The target is a bacterial RNA polymerase sigma-70 family subunit from Gammaproteobacteria, or possibly one domain of it. Such proteins direct the polymerase to promoters.

Target sequence: MEQAKIELLVMDAKQADEQAFTLLFQHFNPGLLRFAYKISKNEQLTHDAVQNAWIKITKSLKNLQDPRAFKSWAYQATRWQTLDLVKQQAKESALQVDEPVEALAQVKNENDGLLLHHINELPDIDKHTIHLFYLEQMSLQEVSLVLEIPIGTVKSRLNRARKLLKQKIAKVN

The site lies in the target's C-terminal portion, a largely helical surface of nonpolar side chains bordered by polar and basic ones. A 63-residue minibinder met it with two helices.

Starting binder: MNKKKSEKDRLYKMALELIVKIMELVEQGDMTPKQGRMAFKYLLEIAKNGNEDKVEKFYSFLQ

Predicted starting complex, target first:
Amino acid sequence: MEQAKIELLVMDAKQADEQAFTLLFQHFNPGLLRFAYKISKNEQLTHDAVQNAWIKITKSLKNLQDPRAFKSWAYQATRWQTLDLVKQQAKESALQVDEPVEALAQVKNENDGLLLHHINELPDIDKHTIHLFYLEQMSLQEVSLVLEIPIGTVKSRLNRARKLLKQKIAKVN
Amino acid sequence: MNKKKSEKDRLYKMALELIVKIMELVEQGDMTPKQGRMAFKYLLEIAKNGNEDKVEKFYSFLQ
Repeated sequence: MEQAKIELLVMDAKQADEQAFTLLFQHFNPGLLRFAYKISKNEQLTHDAVQNAWIKITKSLKNLQDPRAFKSWAYQATRWQTLDLVKQQAKESALQVDEPVEALAQVKNENDGLLLHHINELPDIDKHTIHLFYLEQMSLQEVSLVLEIPIGTVKSRLNRARKLLKQKIAKVN
Repeated sequence: MNKKKSEKDRLYKMALELIVKIMELVEQGDMTPKQGRMAFKYLLEIAKNGNEDKVEKFYSFLQ
């Protein structure tokens, strides 16, 4: 979908055009789910976070001044909802422990394939940055807005991610 | 029957090397950020689909 069409849909959705909002949902929802899963690594939590993000987006869309910022704004909302639910889950686990999951967190790489495995092993800061820029096709400015960091920091994180991945190649025989 | 696993590992190692090369080209200014993002997306798609021929051709092209 072209950027110009997205901006028109955002303007229409701000005027309560339900069809325009539905088209925005259909276009962006898959990416929001991918990003939330990259953060949470939990399918149910991912769906809950993205649902919460859309509720907040629906209530706050009138306040979005620049239609060009919708993508980064939606991903930012998704990030916040996902982090909140991850934090809430961590508190509940600390209070009541049904089963420890430390070993599982380190071994689940096999199902992602070798390529995604190496990306998923990066520190969260670098992993989320490379995901937004390369996998979600965001500009440096959009990534800066989603992660709430300067563009220079986005660039340095991408460079560090590259160096870490290069080191992994040397260790993969 | 480890042949399938070995070929899959080789394909993914080639794909990882290509990703690092694309990121390197973007940082050096030999690709624009947009070109790098498009190349990265294309590579992920052909690797996910198991298209070994396209991955190998892309690998040779960038070397």

Residues numbered above 100 belong to the target, and all changes were made in the binder. Every structure and binding effect described here was computed, not measured. Each design was built on and compared with the best one so far, called the reference.

## Design 1: positions 17 and 40

Glu17→Lys in helix 1 and Phe40→Trp in helix 2 lowered predicted affinity. Lys17 lay against target Ile169 as the glutamate had, and Trp40 kept phenylalanine's partners Ile119, Ile130, Tyr134 and Leu135. The unchanged contacts did not reveal whether the reversed charge or the larger ring was responsible.

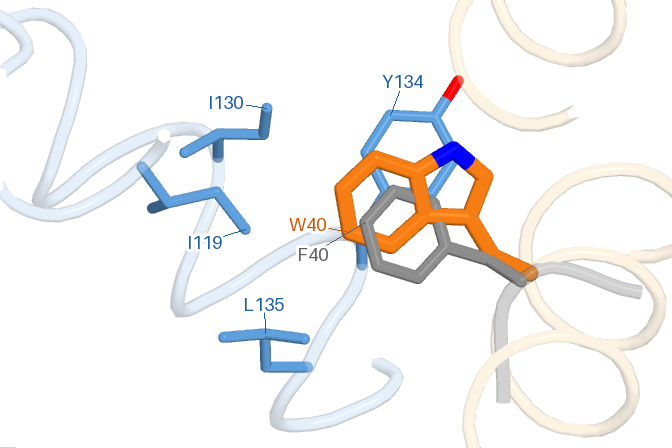
Phe40→Trp beside Ile119, Ile130, Tyr134 and Leu135, with the old side chain gray, the new one orange and target residues blue. Here and below, any dashes link polar atoms that lie close in one sampled model; a bond that most other predictions lack is treated as absent in the text.

## Design 2: positions 12 and 40

With Tyr12→Trp and Phe40→Tyr, predicted affinity was about the same. Trp12, in helix 1, reached beyond target Leu114 to His118 and Val172. Tyr40 brought a hydroxyl into a mostly nonpolar patch and lost Ile119. A gain and a loss may have cancelled.

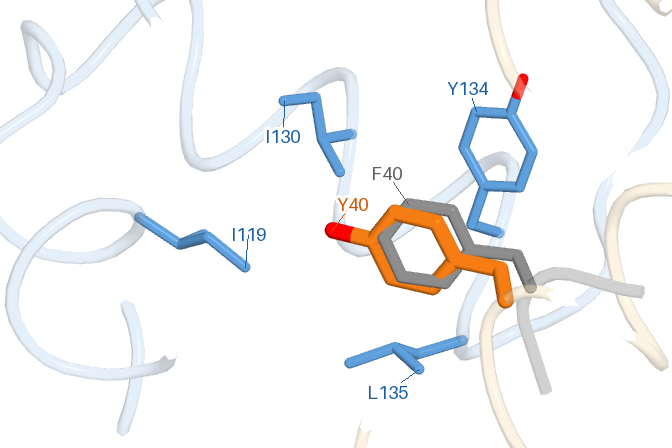
Phe40→Tyr with target Ile119, Ile130, Tyr134 and Leu135.

## Design 3: positions 16 and 26

Leu16→Phe and Val26→Thr, both in helix 1, left predicted affinity essentially unchanged. Phe16 retained target Leu115, His118, Leu165 and Ile169 and added Lys168, suggesting room for a larger nonpolar group. Residue 26 only grazed Tyr134 in either form.

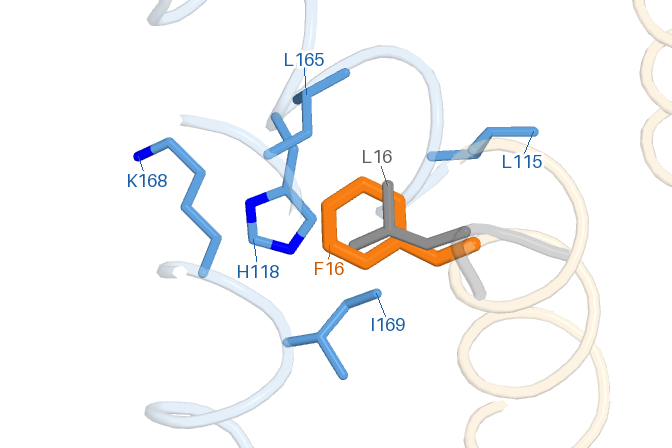
Leu16→Phe among target Leu115, His118, Leu165, Lys168 and Ile169.

## Design 4: positions 9 and 19

Predicted affinity held steady after Asp9→Glu and Ile19→Val in helix 1. Neither acid at position 9 had a lasting target contact. Valine, one carbon smaller than isoleucine, still rested on Leu115, which may explain why the trim was tolerated.

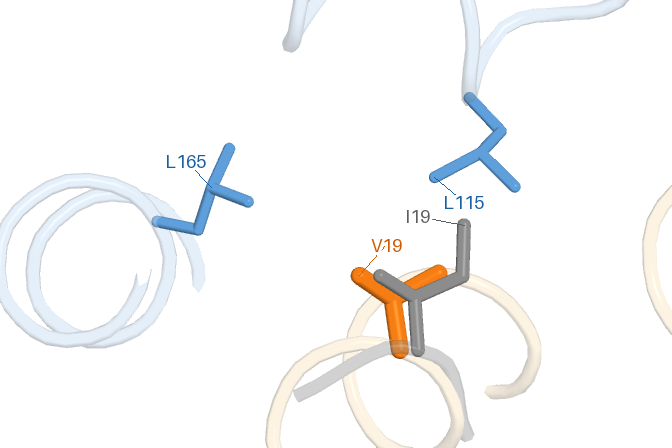
Ile19→Val near target Leu115 and Leu165.

## Design 5: positions 15 and 48

Ala15→Gly in helix 1 and Lys48→Asp in helix 2 gave higher predicted affinity. Removing alanine's methyl left residue 15 only brushing target Leu115. Lys48 had found no regular partner, whereas Asp48 settled against Gly113, in a loop where exposed backbone amides could suit a carboxylate. Binder Lys8 also picked up Leu114. Neither change could be credited alone, and both were carried into the new reference.

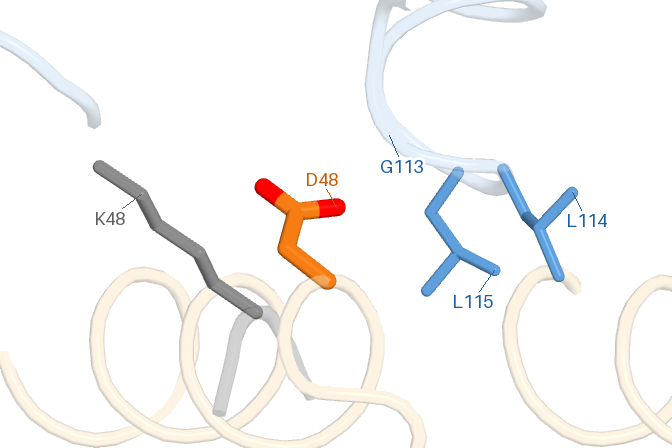
Lys48→Asp beside target Gly113, Leu114 and Leu115.

## Design 6: positions 16 and 19

Leu16→Ile with Ile19→Phe brought predicted affinity down. Ile16 traded target Lys168 for Leu115. Phe19 left Leu115 and extended to Ile119, Ile130, Tyr134 and Leu165, while binder Met23 lost Ile130. The ring may have crowded a patch that its neighbours already filled.

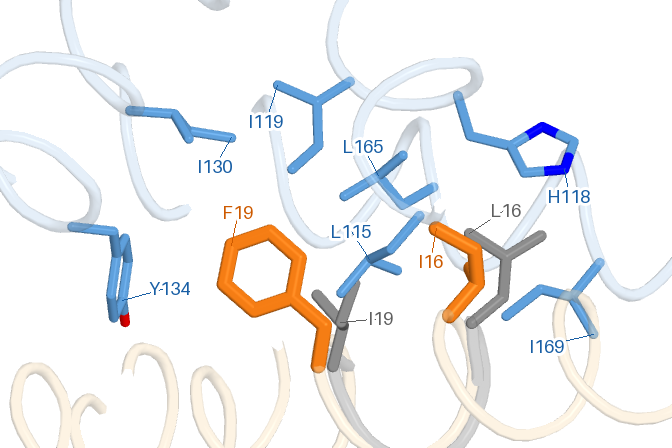
Leu16→Ile and Ile19→Phe with target Leu115, His118, Ile119, Ile130, Tyr134, Leu165 and Ile169.

## Design 7: positions 24 and 37

Glu24→Phe in helix 1 and Arg37→Asn in helix 2 made little difference to predicted affinity. Phe24 stayed against target Arg162 but gave up the salt bridges to it and Lys166. The shorter Asn37 kept Tyr134 and Gln137 and lost Phe133, which binder Pro33 now touched. Neither original charge appeared essential.

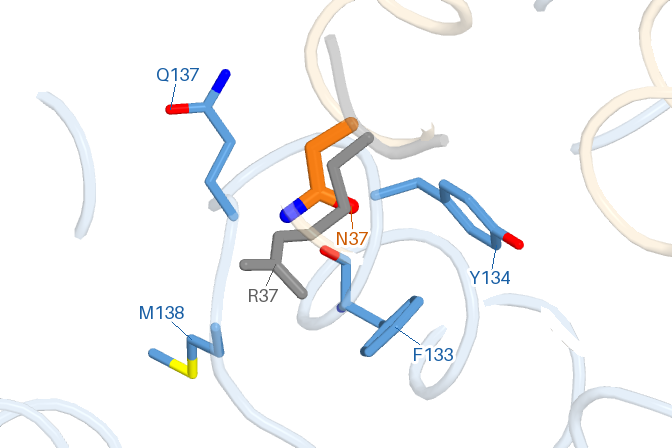
Arg37→Asn near target Phe133, Tyr134, Gln137 and Met138.

## Design 8: positions 20 and 37

Predicted affinity was far lower with Val20→Tyr and Arg37→Leu. The complex could not be placed reliably, so the new contacts were unknown. Val20, in helix 1, had sat against target Leu165, Lys166 and Ile169, where a tyrosine plausibly would not fit. Leucine in place of the arginine by Phe133, Tyr134 and Gln137 could also have contributed.

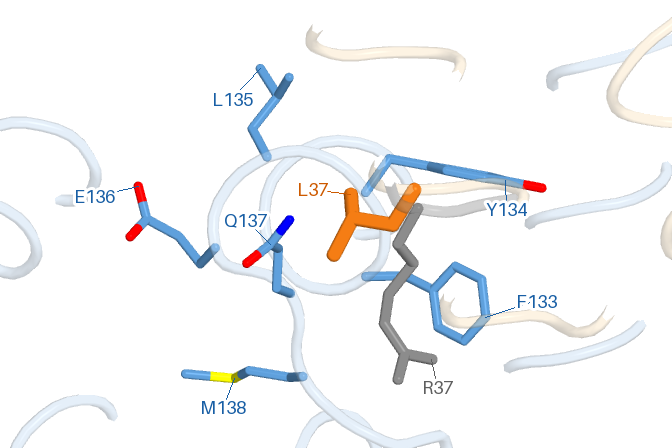
Arg37→Leu laid onto the earlier design's pose, beside target residues Phe133 through Met138.

## Design 9: positions 12 and 40

Tyr12→His and Phe40→Lys sharply lowered predicted affinity, and no dependable binding arrangement emerged. Tyr12 had touched target Leu114, while Phe40 had nestled among Ile119, Ile130, Tyr134 and Leu135. Burying a charge in that greasy patch was the likelier problem, although the histidine was not tested separately.

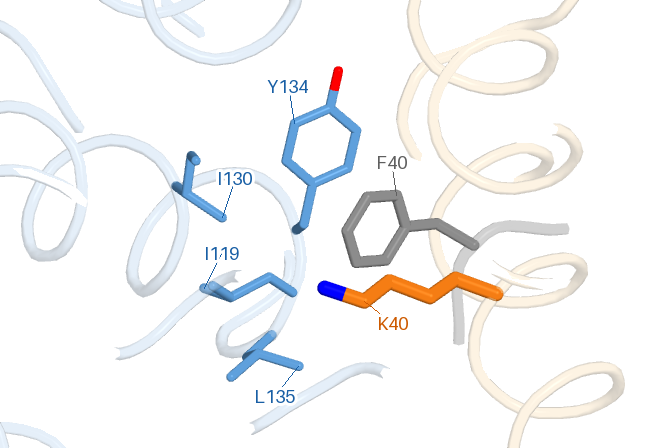
Phe40→Lys with target Ile119, Ile130, Tyr134 and Leu135.

## Design 10: positions 8 and 13

After Lys8→Leu and Lys13→Asp in helix 1, predicted affinity stayed level. Leu8 had only a marginal hold on lysine's partner, target Leu114. Asp13 kept Val172 but no longer reached Ile169. These lysines seemed to contribute little through either charge or length.

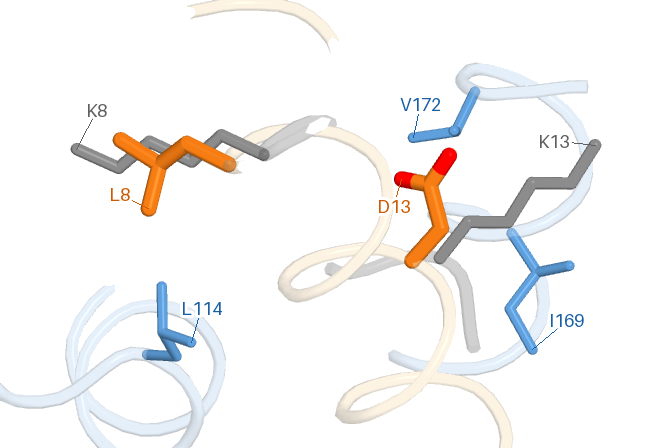
Lys13→Asp and Lys8→Leu near target Leu114, Ile169 and Val172.

## Design 11: positions 40 and 48

The design with Phe40→Ile and Asp48→Thr had lower predicted affinity. Ile40 retained target Tyr134 but lost Ile119, Ile130 and Leu135, and Thr48 lost Gly113. A β-branched side chain may have fitted poorly at 40, or the loop may have needed the acid at 48.

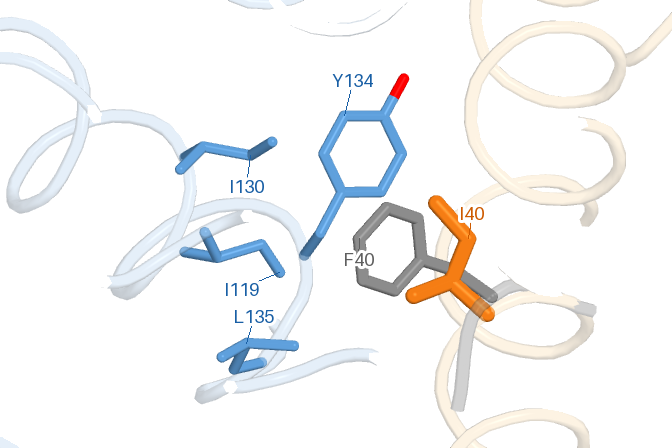
Phe40→Ile with target Ile119, Ile130, Tyr134 and Leu135.

## Design 12: positions 37 and 44

Arg37→Ala and Leu44→Ile, both in helix 2, raised predicted affinity. Ala37 kept target Tyr134 and Gln137, with Phe133 passing to binder Pro33. Ile44 kept Leu115 and Ile119 but lost Leu135. The contacts offered no clear explanation, though a compact, helix-favoring alanine may have helped the helix seat. This design became the reference, with both changes kept.

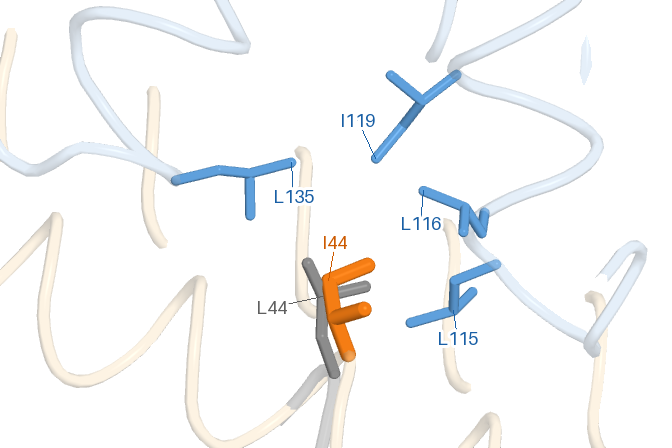
Leu44→Ile among target Leu115, Leu116, Ile119 and Leu135.

## Design 13: positions 11 and 24

Predicted affinity fell with Leu11→Ala and Glu24→Asp in helix 1. Residue 11 had no persistent target contact before or after. Asp24 kept the salt bridge to Arg162, but lost the packing against it and the bridge to Lys166. Because Phe24 had been tolerated with no salt bridge, reduced packing or a less stable binder helix seemed more plausible than lost charge pairing.

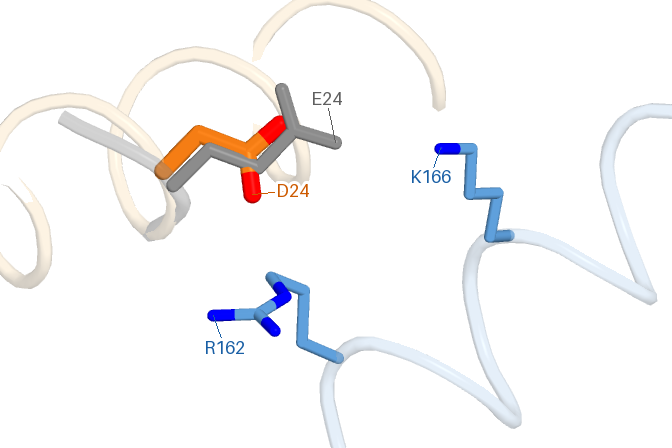
Glu24→Asp facing target Arg162 and Lys166.

## Design 14: positions 12 and 41

Predicted affinity was higher with Tyr12→Ile and Lys41→Gln. Ile12 added target His118 and Val172 to Leu114. In helix 2, Lys41 had only skimmed Tyr134, Leu135 and Gln137, whereas Gln41 hydrogen-bonded to the backbone of Tyr134 and Leu135 and lay against Leu135. Its amide plausibly suited the exposed carbonyls at that helix end. Trp12 had made the same contacts as Ile12 without a net gain, so they alone might not explain the result. Both changes entered the reference.

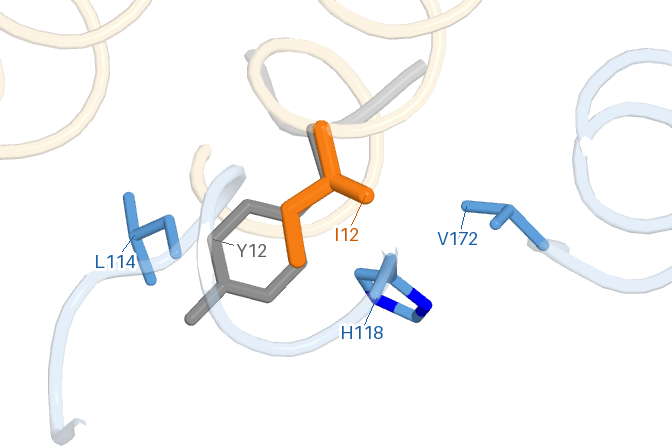
Tyr12→Ile with target Leu114, His118 and Val172.

## Design 15: positions 11 and 40

Leu11→Ile and Phe40→Met produced no clear shift in predicted affinity. Ile11 lost the contact with target Leu114 that leucine made in this reference. Met40 kept only Tyr134, just as Ile40 had, so the missing contacts alone did not explain design 11. Methionine's flexibility may have made it easier to accommodate.

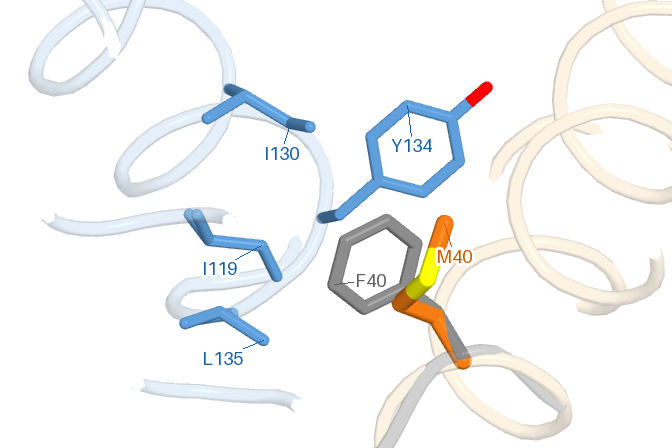
Phe40→Met with target Ile119, Ile130, Tyr134 and Leu135.

## Design 16: positions 9 and 32

Asp9→Asn and Thr32→Ser left predicted affinity where it was. Asp9 had been at the limit of reach of target Val172 and Asn173, while Asn9 touched both and hydrogen-bonded to the Asn173 backbone. A bond at the chain's exposed end may have been worth little. Residue 32, in the binder's loop, stayed clear of the target.

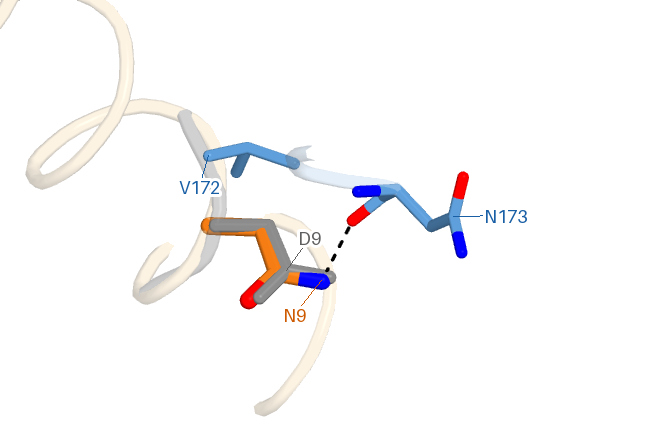
Asp9→Asn beside target Val172 and Asn173.

## Design 17: positions 33 and 48

For Pro33→Ala and Asp48→Glu, both in helix 2, predicted affinity was similar to the reference's. Ala33 still met target Phe133. Asp48 had by now been touching Gly113 and hydrogen-bonding to the backbone of Leu114 and Leu115, and Glu48 extended this pattern to Leu116. Either acid seemed able to pair with those amides.

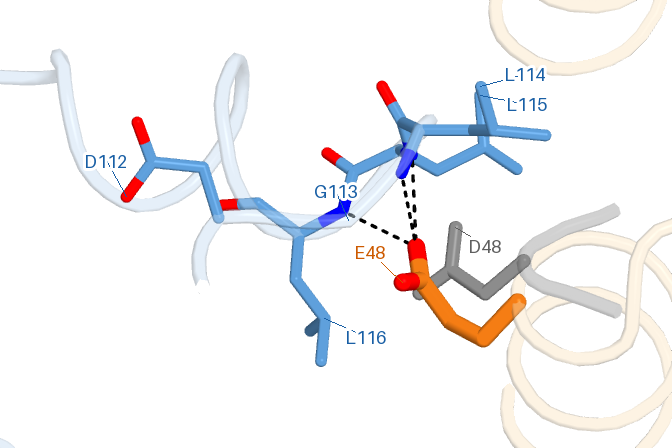
Asp48→Glu along target Asp112, Gly113, Leu114, Leu115 and Leu116.

## Design 18: positions 15 and 47

Gly15→Val and Ala47→Phe made predicted affinity much lower. Val15 pressed on target Leu115, which glycine had scarcely reached, and Phe47, in helix 2, added Leu114 to alanine's contact with Leu115. Meanwhile binder Ile12 lost His118, Leu43 lost Leu115 and Asp48 lost Gly113. The added bulk probably wedged the surfaces apart around Leu115.

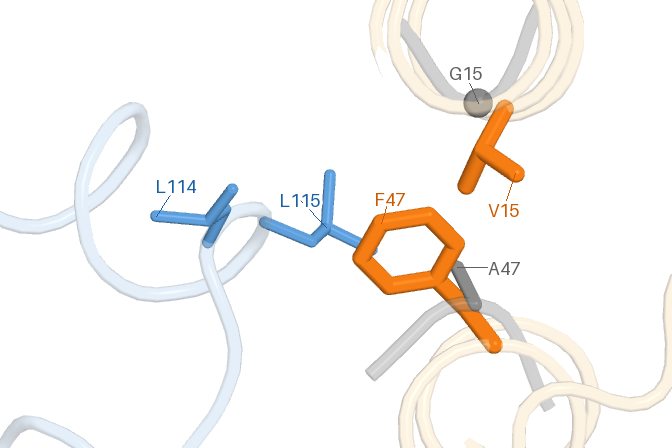
Ala47→Phe and Gly15→Val around target Leu114 and Leu115.

## Design 19: positions 23 and 33

With Met23→Ile and Pro33→Leu, predicted affinity dropped. Met23, in helix 1, had spanned target Ile130, Tyr134, Ala161 and Arg162, but the shorter, branched isoleucine kept only Tyr134 and Arg162. Leu33 still touched Phe133. Lost reach at 23 was the more apparent cause, though the changes were not separated.

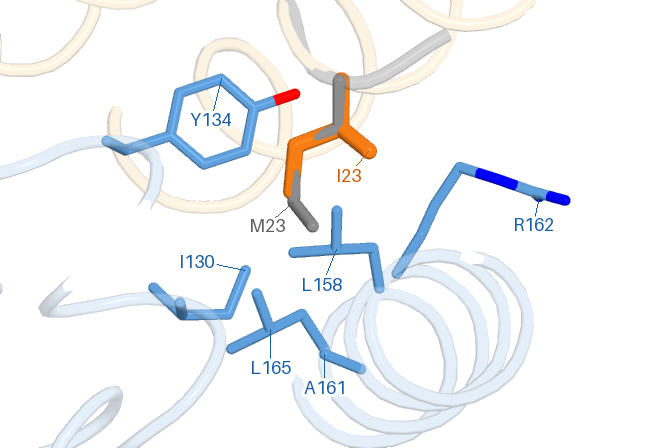
Met23→Ile among target Ile130, Tyr134, Leu158, Ala161, Arg162 and Leu165.

## What the predictions favor

Design 14 was the best overall, with a confidently modelled interface and far higher predicted affinity than the start. It carried Tyr12→Ile, Ala15→Gly, Arg37→Ala, Lys41→Gln, Leu44→Ile and Lys48→Asp.

Final binder: MNKKKSEKDRLIKMGLELIVKIMELVEQGDMTPKQGAMAFQYLIEIADNGNEDKVEKFYSFLQ

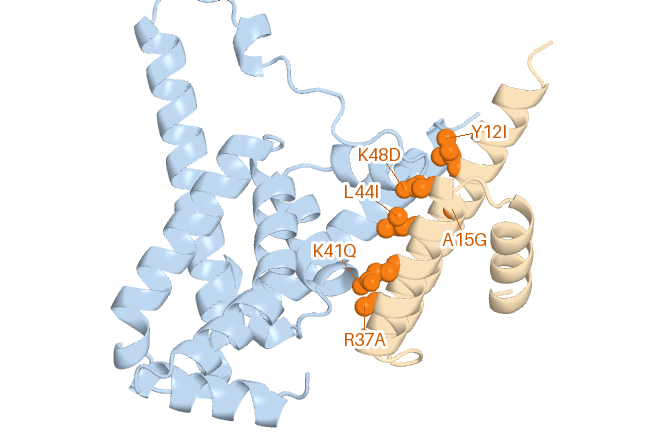
The final complex, with the target pale blue, the binder pale orange and side chains that differ from the start as orange spheres.

Changes always came in pairs, so preferences at single positions remain inferences. The predictions favored a nonpolar core of closely fitted side chains. Binder Ile12, Leu16, Ile19 and Ile44 covered the region around target Leu114, Leu115 and His118, and Val20 met Leu165. The long Met23 reached Ile130 and Ala161, while Phe40 filled the patch of Ile119, Ile130, Tyr134 and Leu135, where tyrosine and methionine were also tolerated. Small residues were favored at 15 and 47, beside Leu115, and alanine at 37.

At the edges, the favored polar groups engaged the target's backbone: glutamine at 41 for Tyr134 and Leu135, and an acid at 48 for Leu114 and Leu115. Binder Glu24 and Glu27 paired with Arg162, although the charge at 24 appeared dispensable.

The predictions argued most strongly against designs with added bulk at 15 and 47, tyrosine at 20 with leucine at 37, or lysine at 40 with histidine at 12. They also gave reason to be wary of phenylalanine at 19, isoleucine at 23, aspartate at 24, and tryptophan or isoleucine at 40. Extra contacts alone were a poor guide to predicted affinity.